Scientist: The target is a halobacterial output domain-containing protein from Halobaculum salinum, possibly just one domain of it.

Its sequence: MDSHPPNSSAPPADGRQARTPNTYHVRHDPAGAADVTTTVVHALADAMGTDVTGIEFSLHDSVDPEALDRLFAPRDDGTPRPPGHVAFSVEGYRVTVYSGGDIAITPPRTSPCG

The starting antibody Fv, numbered sequentially along each chain: VH: QVQLQQSGAELVRPGTSVKISCKASGYDFTYTFIGWVKQRPGHGLEWIGDILMVFDPGNYNEKFKGKATLTADTSSSTAYMQLSSLTSEDSAVYFCATIDGTLDYWGQGTTLTVSS VL: DIQMTQSSSSFSVSLGDRTTITCKASEDIKKFLAWFQQKPGNAPRLLISGASNLETGVPSRFSGSGSGKDYTLSITSLQTEDVATYYCQQLKSVPLTFGGGTKLEIK

Computed backbone of the complex, before any changes:
Amino acid sequence: MDSHPPNSSAPPADGRQARTPNTYHVRHDPAGAADVTTTVVHALADAMGTDVTGIEFSLHDSVDPEALDRLFAPRDDGTPRPPGHVAFSVEGYRVTVYSGGDIAITPPRTSPCG
Amino acid sequence: QVQLQQSGAELVRPGTSVKISCKASGYDFTYTFIGWVKQRPGHGLEWIGDILMVFDPGNYNEKFKGKATLTADTSSSTAYMQLSSLTSEDSAVYFCATIDGTLDYWGQGTTLTVSS
Amino acid sequence: DIQMTQSSSSFSVSLGDRTTITCKASEDIKKFLAWFQQKPGNAPRLLISGASNLETGVPSRFSGSGSGKDYTLSITSLQTEDVATYYCQQLKSVPLTFGGGTKLEIK
């Protein structure tokens, strides 16, 4: 199933049922108490249709944690980093974390939870 | 009806730049990745990169960093690919496609000919 | 980068016969694989996603199978409209590499 947090928008009329857009979007607050890894875990749980405690995936095997930390850290000389992103896959879900805090999650064409 | 309409064929000289457009219609593409694929005559397909219509920057195949620049204008539902410092190796057909787990709806292709 | 190899660049096959097209990945791609059909002058068309899931509107004579590194597209009861080049693509990791293509000809 093209799983996602649902919205109630009507699909386009074209002879096959078009679902809502397949890319889930969430916002991470870089100044908030939770780290970006926590936001990604919750977003993946929502996209897969499971709760956080039922997730059967490991984020640490899929992404370099230092790459995620560097997105939001200033350079060694204290200047801001230019806008950037980190892209990786967890269980076939493509995750893109943008330096502004936006996270895009694109499910595989055929979700394992189905 | 989902459609991707690409800009027309280009004939250009080496060392110049070109910008290919890909206009999407048929539903709300705000949170849709648009991917770009290169096909040289008699060759296979190469993934160049993709861009989420609402966010910059794009994701790139390392092979095309510095060659391709992906941008988007959400208000016109149009994705763009600029190719710079053109050489004969850049002569190809270039496709845009929506990404829904994989490349789904494809544009008609844009033929680029770089003539010395 | 994950390399995708299609061992045959072309086949000649009789109408009504069964044919298979193979695709090998340089590492385990966990069934994150798509098959595309491309006819001359046209854009590619998605046939199969997730190694085995037939896309809407694709004839049931097409099927996909495989796991790990080894994947197969099968066409039973070949028709004239199946004359095309077929590409696999892995979707496990960036860059999203394609196989070199297999051209299918009748006769």

Where is the site?

Colleague: Mainly on the target's strands and neighboring loops. All structures and binding outcomes here are computed, not measured.

Scientist: The first trial makes heavy L52F, F55V and I99V with light L96W. Leu52 touches target Tyr98, and Phe55 touches target His25, Tyr98 and Asp102. Ile99 has no steady contact, and Leu96 grazes target Arg94. Does this weaken the predicted interaction?

Colleague: No, it is predicted to tighten, making this the current lead. Phe52 spans target Thr23, His25, Tyr98 and Ala104, while Val55 keeps Tyr98 and Asp102. Trp96 lies against Arg94, and Val99 only skims the target. The new rings plausibly cover the strands better, though no substitution is isolated.

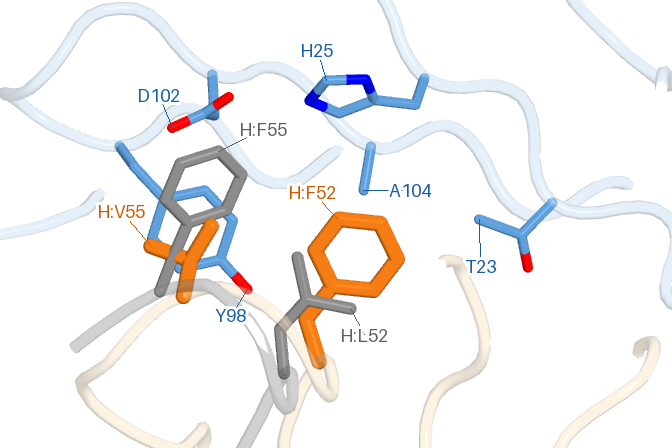
Heavy L52F and F55V, with old side chains gray and new ones orange, beside target His25, Tyr98 and Asp102 in blue. Each close-up shows one of several predicted models, with close polar atoms joined by dashes; a bond that most other predictions lack is treated as absent in the text.

Scientist: Would I regret ordering heavy V55A and P57I with light N53S? Val55 touches target Tyr98 and Asp102, Pro57 touches target His85 and Tyr98, and Asn53 hydrogen-bonds to target Thr110.

Colleague: No, predicted binding improves, and this becomes the current lead. Ile57 adds target Pro83, and heavy Thr32 and Asp100 gain target Pro21. Those gains may outweigh Ala55 losing Asp102 and Ser53 losing the hydrogen bond.

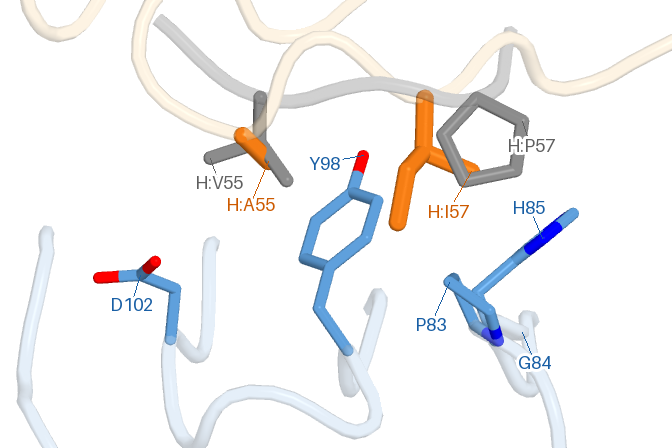
Heavy P57I and V55A beside target Pro83, His85, Tyr98 and Asp102.

Scientist: I'm thinking about heavy F52L, I57P and V99D. Phe52 and Ile57 share target Tyr98, and Val99 grazes target Arg94. Worth it?

Colleague: Probably not; binding is predicted to fall sharply, with no reliable complex. Undoing the packing around Tyr98 while possibly burying a charge could explain it.

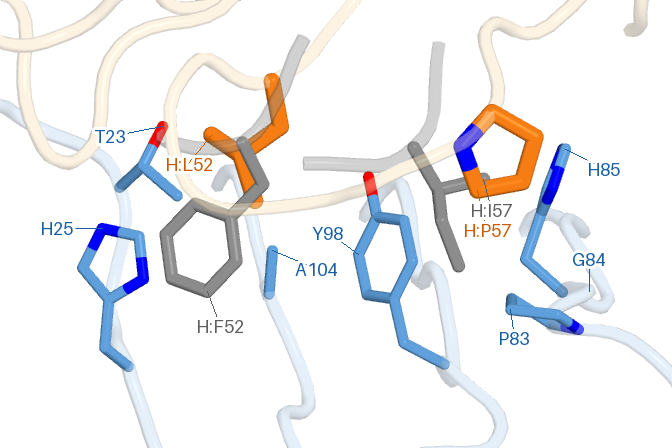
Heavy I57P and F52L beside target His25, Pro83 and Tyr98.

Scientist: Do heavy Y27E, F52W and T102L weaken the modelled interaction? Tyr27 touches target Thr20, Phe52 covers target His25, Tyr98 and Ala104, and Thr102 meets target Arg109.

Colleague: Yes, greatly, in the prediction. The binder's placement is uncertain, so crowding by tryptophan is only a guess.

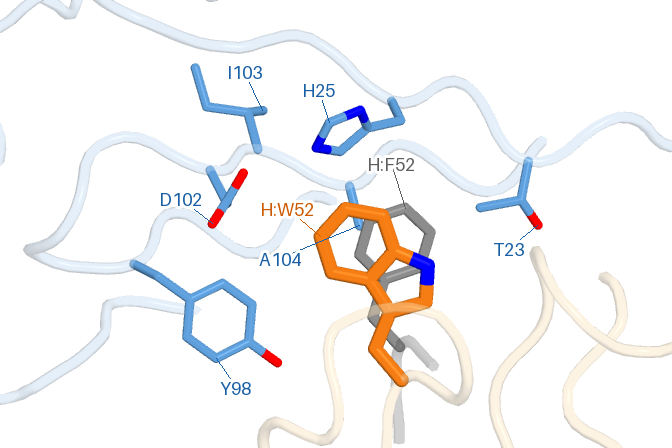
Heavy F52W beside target His25, Tyr98 and Ala104.

Scientist: Would I regret heavy A55F, I57V and V99L with light W96L? Ala55 and Ile57 touch target Tyr98, Val99 makes glancing contacts, and Trp96 rests on target Arg94.

Colleague: Probably; predicted binding gets much worse, and no dependable arrangement emerges. Phe55 and Leu96 both occur in the starting design, so their effects may depend on their neighbors.

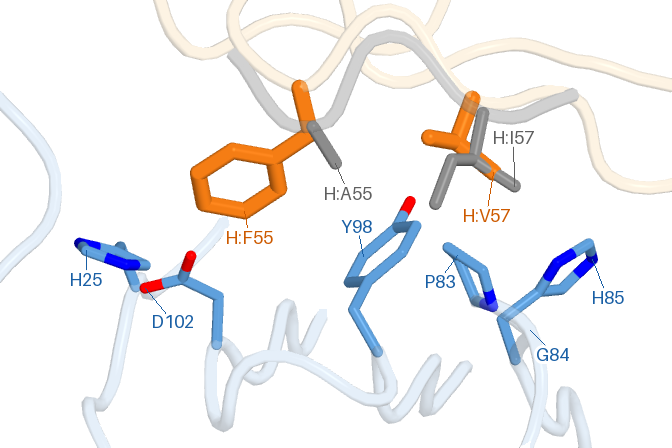
Heavy I57V and A55F beside target Pro83, His85 and Tyr98.

Scientist: Are heavy F29Y, D50E and F52P worth trying? Phe29 has no steady contact, Asp50 forms a salt bridge with target Arg94, and Phe52 sits against the strands.

Colleague: Probably not; a steep drop in binding is expected. The contacts are unresolved, but proline removes the aromatic ring and may distort the loop.

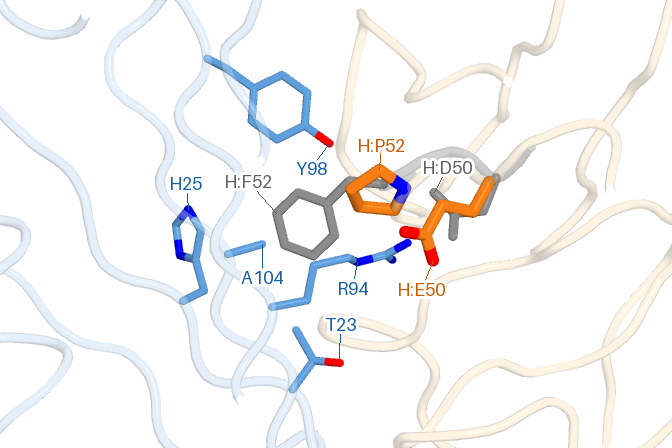
Heavy F52P and D50E, laid onto the current lead's pose, beside target His25, Arg94 and Tyr98.

Scientist: Does heavy T32I with light F32K and S49W weaken the predicted interaction? Thr32 touches target Pro21, Ser49 touches target Arg109, and light Phe32 covers target Glu91, Gly92, Pro108 and Pro112.

Colleague: Yes, it is predicted to weaken greatly. Ile32 keeps Pro21 and Trp49 adds target Thr110 and Ser111, but Lys32 finds no steady partner, and some heavy-chain contacts disappear. Lysine probably replaces a flat ring poorly against glycine and proline.

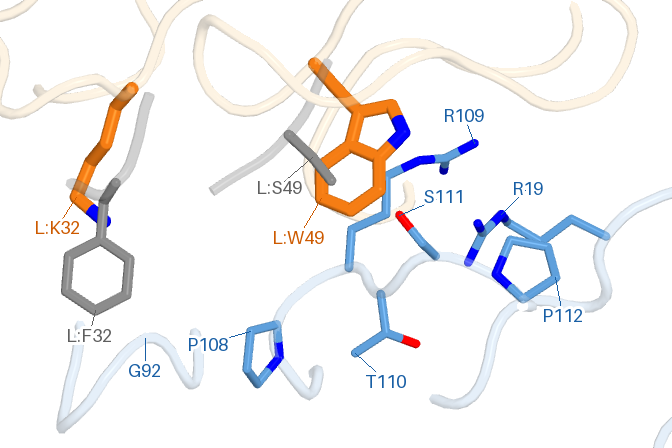
Light S49W and F32K beside target Gly92, Pro108, Arg109 and Thr110.

Scientist: Would I regret heavy Y31D and D100V with light G50Y? Tyr31 touches target His25, Asp100 pairs with target Arg19 and Arg109, and Gly50's backbone hydrogen-bonds to target Thr110.

Colleague: Probably; computed binding is far worse, without a trustworthy structure. Valine cannot form those salt bridges, which may contribute.

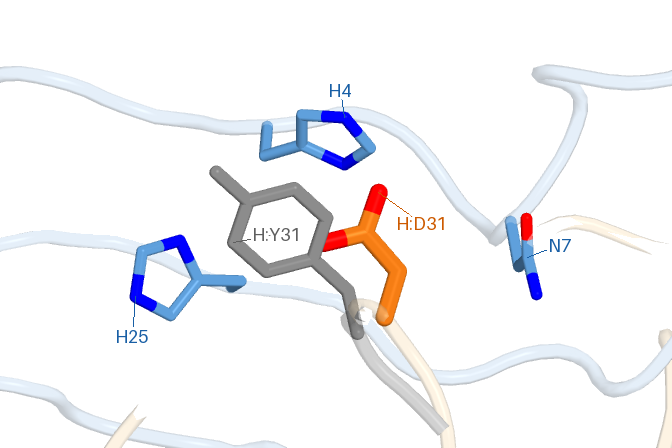
Heavy Y31D, laid onto the current lead's pose, beside target His4, Asn7 and His25.

Scientist: Consider heavy I57L with light S49P, G50P and S53T. Ile57 touches target Pro83, His85 and Tyr98, while the light residues line target Arg109 and Thr110. Worth it?

Colleague: Probably not; binding is predicted to fall. Leu57 trades His85 for target Gly84, and Thr53 has no lasting contact. Both prolines touch Arg109, but the backbone hydrogen bond to Thr110 disappears, a possible cost of stiffening this loop.

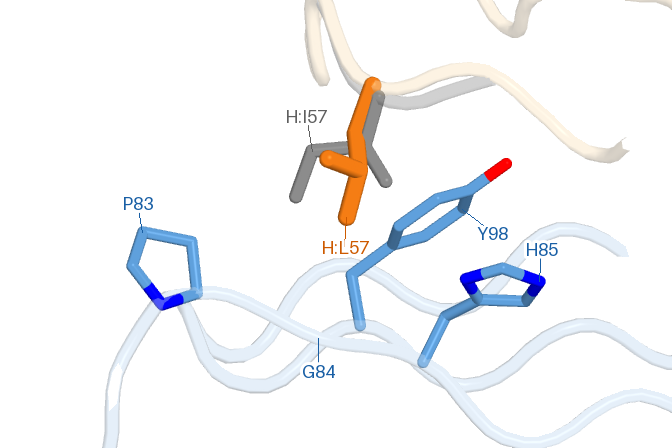
Heavy I57L beside target Pro83, Gly84, His85 and Tyr98.

Scientist: Do heavy F29I and G101I with light S49T weaken the modelled interaction? Phe29 lacks steady contact, Gly101 skims target Thr106 through Arg109, and Ser49 meets that arginine.

Colleague: Yes, the predicted loss is large. Ile29 still lacks a partner. Ile101 reaches target Tyr93, Arg94, Pro108 and Arg109, but heavy Asp100 loses its backbone hydrogen bond to Arg109, which Thr49 only brushes. Added bulk may displace the arginine.

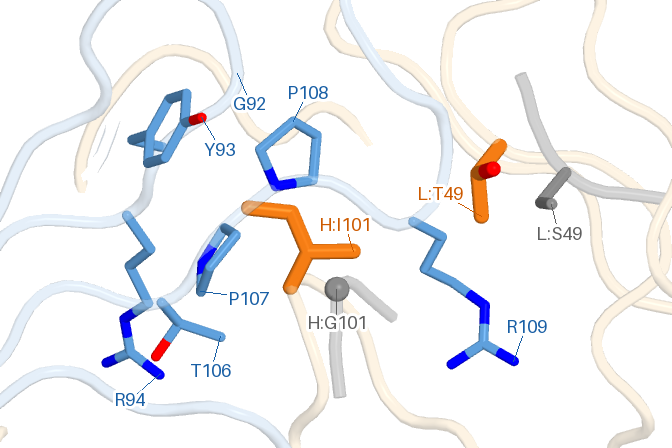
Heavy G101I and light S49T beside target Tyr93, Arg94, Pro108 and Arg109.

Scientist: Would I regret heavy G101W and D104L with light S53K and W96L? Gly101 skims target Arg109, which Asp104 salt-bridges. Ser53 grazes target Thr110, and Trp96 touches target Arg94.

Colleague: Probably; expected binding is much poorer, and the complex is unresolved. Extra bulk and a lost negative charge beside Arg109 are plausible causes.

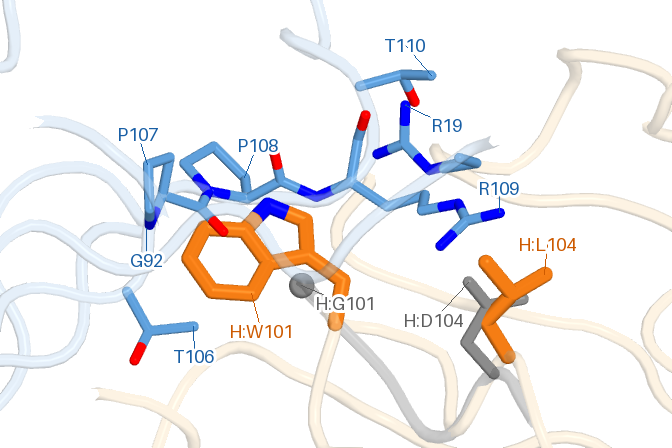
Heavy G101W and D104L, laid onto the current lead's pose, beside target Arg19, Pro108 and Arg109.

Scientist: Is heavy F33T with light F32I and S53K worthwhile? Phe33 touches target Thr23 and Ala104, Phe32 covers target Gly92 and Pro108, and Ser53 brushes target Thr110.

Colleague: Probably not; predicted binding drops steeply. No convincing placement appears, perhaps because both chains lose an aromatic surface.

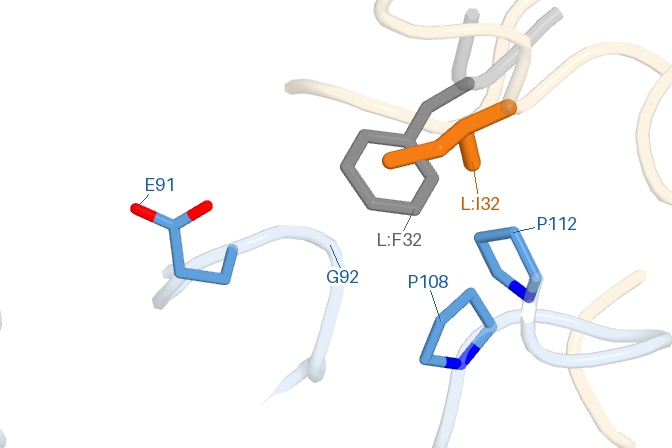
Light F32I beside target Glu91, Gly92, Pro108 and Pro112.

Scientist: Do heavy T102I and D104E with light F32L weaken the predicted interaction? Thr102 and Asp104 engage target Arg109, and Phe32 spans target Glu91, Gly92, Pro108 and Pro112.

Colleague: Yes, it is predicted to weaken. Ile102 keeps Arg109, and Glu104 pairs with both that residue and target Arg19. However, Leu32 retains only Gly92, and the heavy chain loses some packing on target Thr20, Pro21 and Thr23. The extra salt bridge apparently cannot compensate.

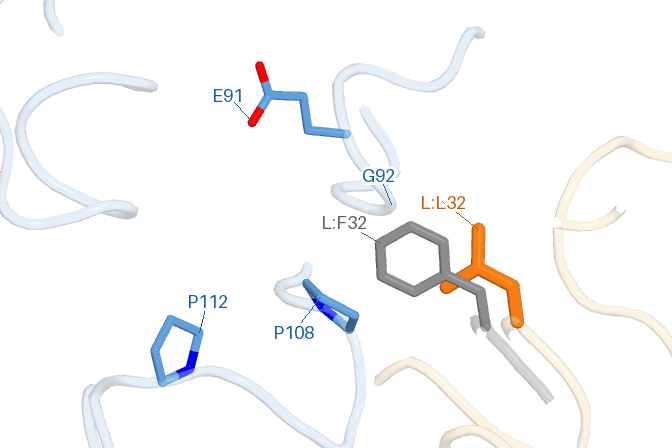
Light F32L beside target Glu91, Gly92, Pro108 and Pro112.

Scientist: Would I regret heavy F52N, G58D and V99A? Phe52 covers target His25, Tyr98 and Ala104, Gly58 grazes target His85, and Val99 makes only glancing contacts.

Colleague: Probably; modelled binding is far worse. No dependable contacts explain it, though small, polar asparagine seems a poor replacement for the ring.

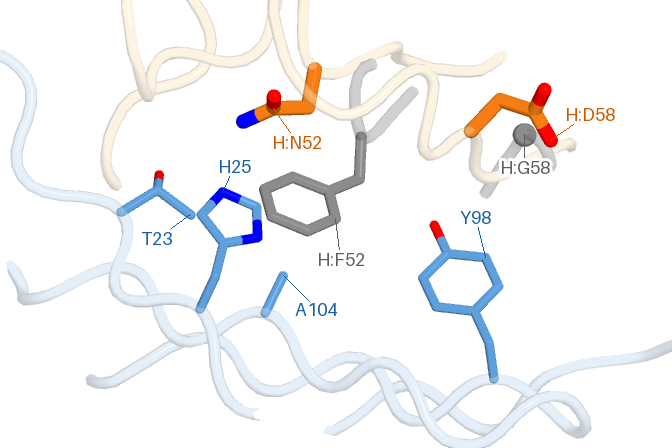
Heavy F52N and G58D beside target His25, Tyr98 and Ala104.

Scientist: I'm considering heavy Y27R and T98P with light F32E. Tyr27 touches target Thr20, Thr98 brushes target Pro21, and Phe32's partners include target Glu91. Worth it?

Colleague: Probably not; a large fall in binding is predicted, with the geometry uncertain. Glutamate might repel Glu91, and proline might bend the base of heavy CDR3.

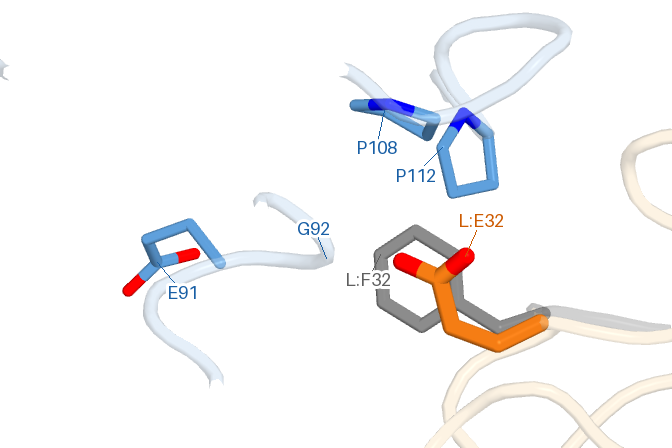
Light F32E, laid onto the current lead's pose, beside target Glu91, Gly92 and Pro108.

Scientist: Do heavy Y31I, F52V and G101A with light F32I weaken the modelled interaction? Tyr31 touches target His25, and Phe52 covers target His25, Tyr98 and Ala104. Gly101 skims target Thr106 through Arg109, and Phe32 spans target Glu91, Gly92, Pro108 and Pro112.

Colleague: Yes, it is predicted to be far weaker, and the new contacts cannot be placed reliably. Three aromatic rings give way to smaller branched side chains, which may cover the target less well, and alanine may restrict a loop that glycine leaves flexible.

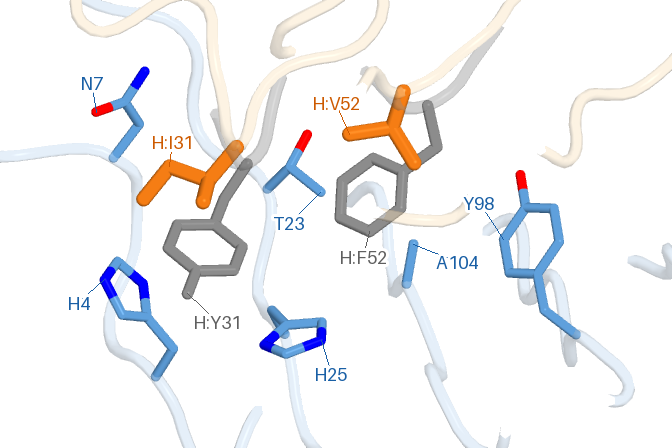
Heavy Y31I and F52V, laid onto the current lead's pose, beside target Thr23, His25, Tyr98 and Ala104.

Scientist: Would I regret heavy A55V with light S53N and P95T? Ala55 touches target Tyr98, Ser53 grazes target Thr110, and Pro95 has no steady contact.

Colleague: No, predicted binding improves, making this the current lead. Val55 regains target Asp102, and Asn53 restores the hydrogen bond to Thr110. Thr95 has no steady contact either, but neighboring light Val94 gains target Ala87 and Phe88, perhaps because the loop relaxes. Any of these could contribute.

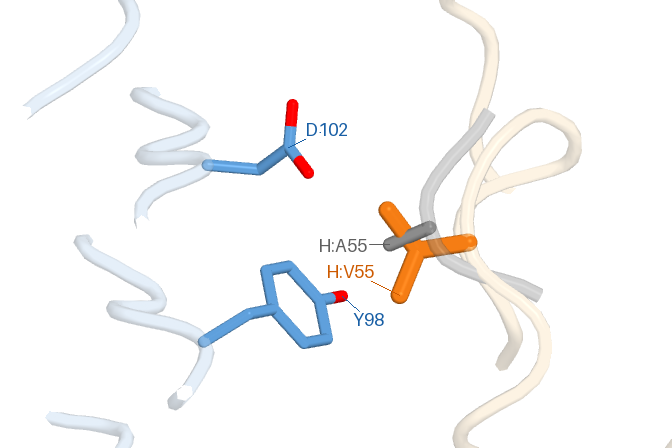
Heavy A55V beside target Tyr98 and Asp102.

Scientist: Which design is best overall?

Colleague: That one, carrying heavy L52F, F55V, P57I and I99V with light P95T and L96W. Its interface is confidently modelled, and its predicted binding is far better than the starting design's.

Its sequence: VH: QVQLQQSGAELVRPGTSVKISCKASGYDFTYTFIGWVKQRPGHGLEWIGDIFMVVDIGNYNEKFKGKATLTADTSSSTAYMQLSSLTSEDSAVYFCATVDGTLDYWGQGTTLTVSS VL: DIQMTQSSSSFSVSLGDRTTITCKASEDIKKFLAWFQQKPGNAPRLLISGASNLETGVPSRFSGSGSGKDYTLSITSLQTEDVATYYCQQLKSVTWTFGGGTKLEIK

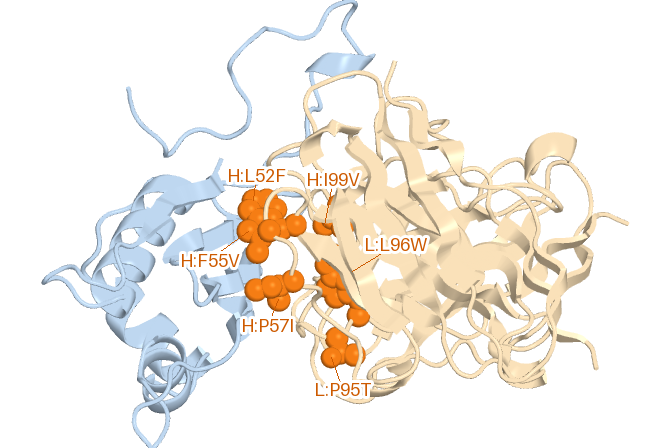
The final complex, with the target pale blue, the binder pale orange and side chains that differ from the start as orange spheres.

Scientist: What does this target want from a binder?

Colleague: The predictions favor aromatic rings at heavy 31, 33 and 52 over target Thr23, His25, Tyr98 and Ala104, with branched hydrophobic heavy Val55 and Ile57 around Tyr98. They favor acids facing the target's arginines: heavy Asp50 for Arg94, heavy Asp100 for Arg19 and Arg109, and heavy Asp104 and light Glu55 for Arg109. On the light chain, they favor Phe32 against target Gly92 and Pro108, Val94 and Trp96 against target Arg94, and Asn53 hydrogen-bonding to target Thr110.

They disfavor designs that replace heavy Phe52 or light Phe32, enlarge heavy Gly101, or strip the acids from heavy CDR3. Every trial combines substitutions, so each single-position preference remains an inference.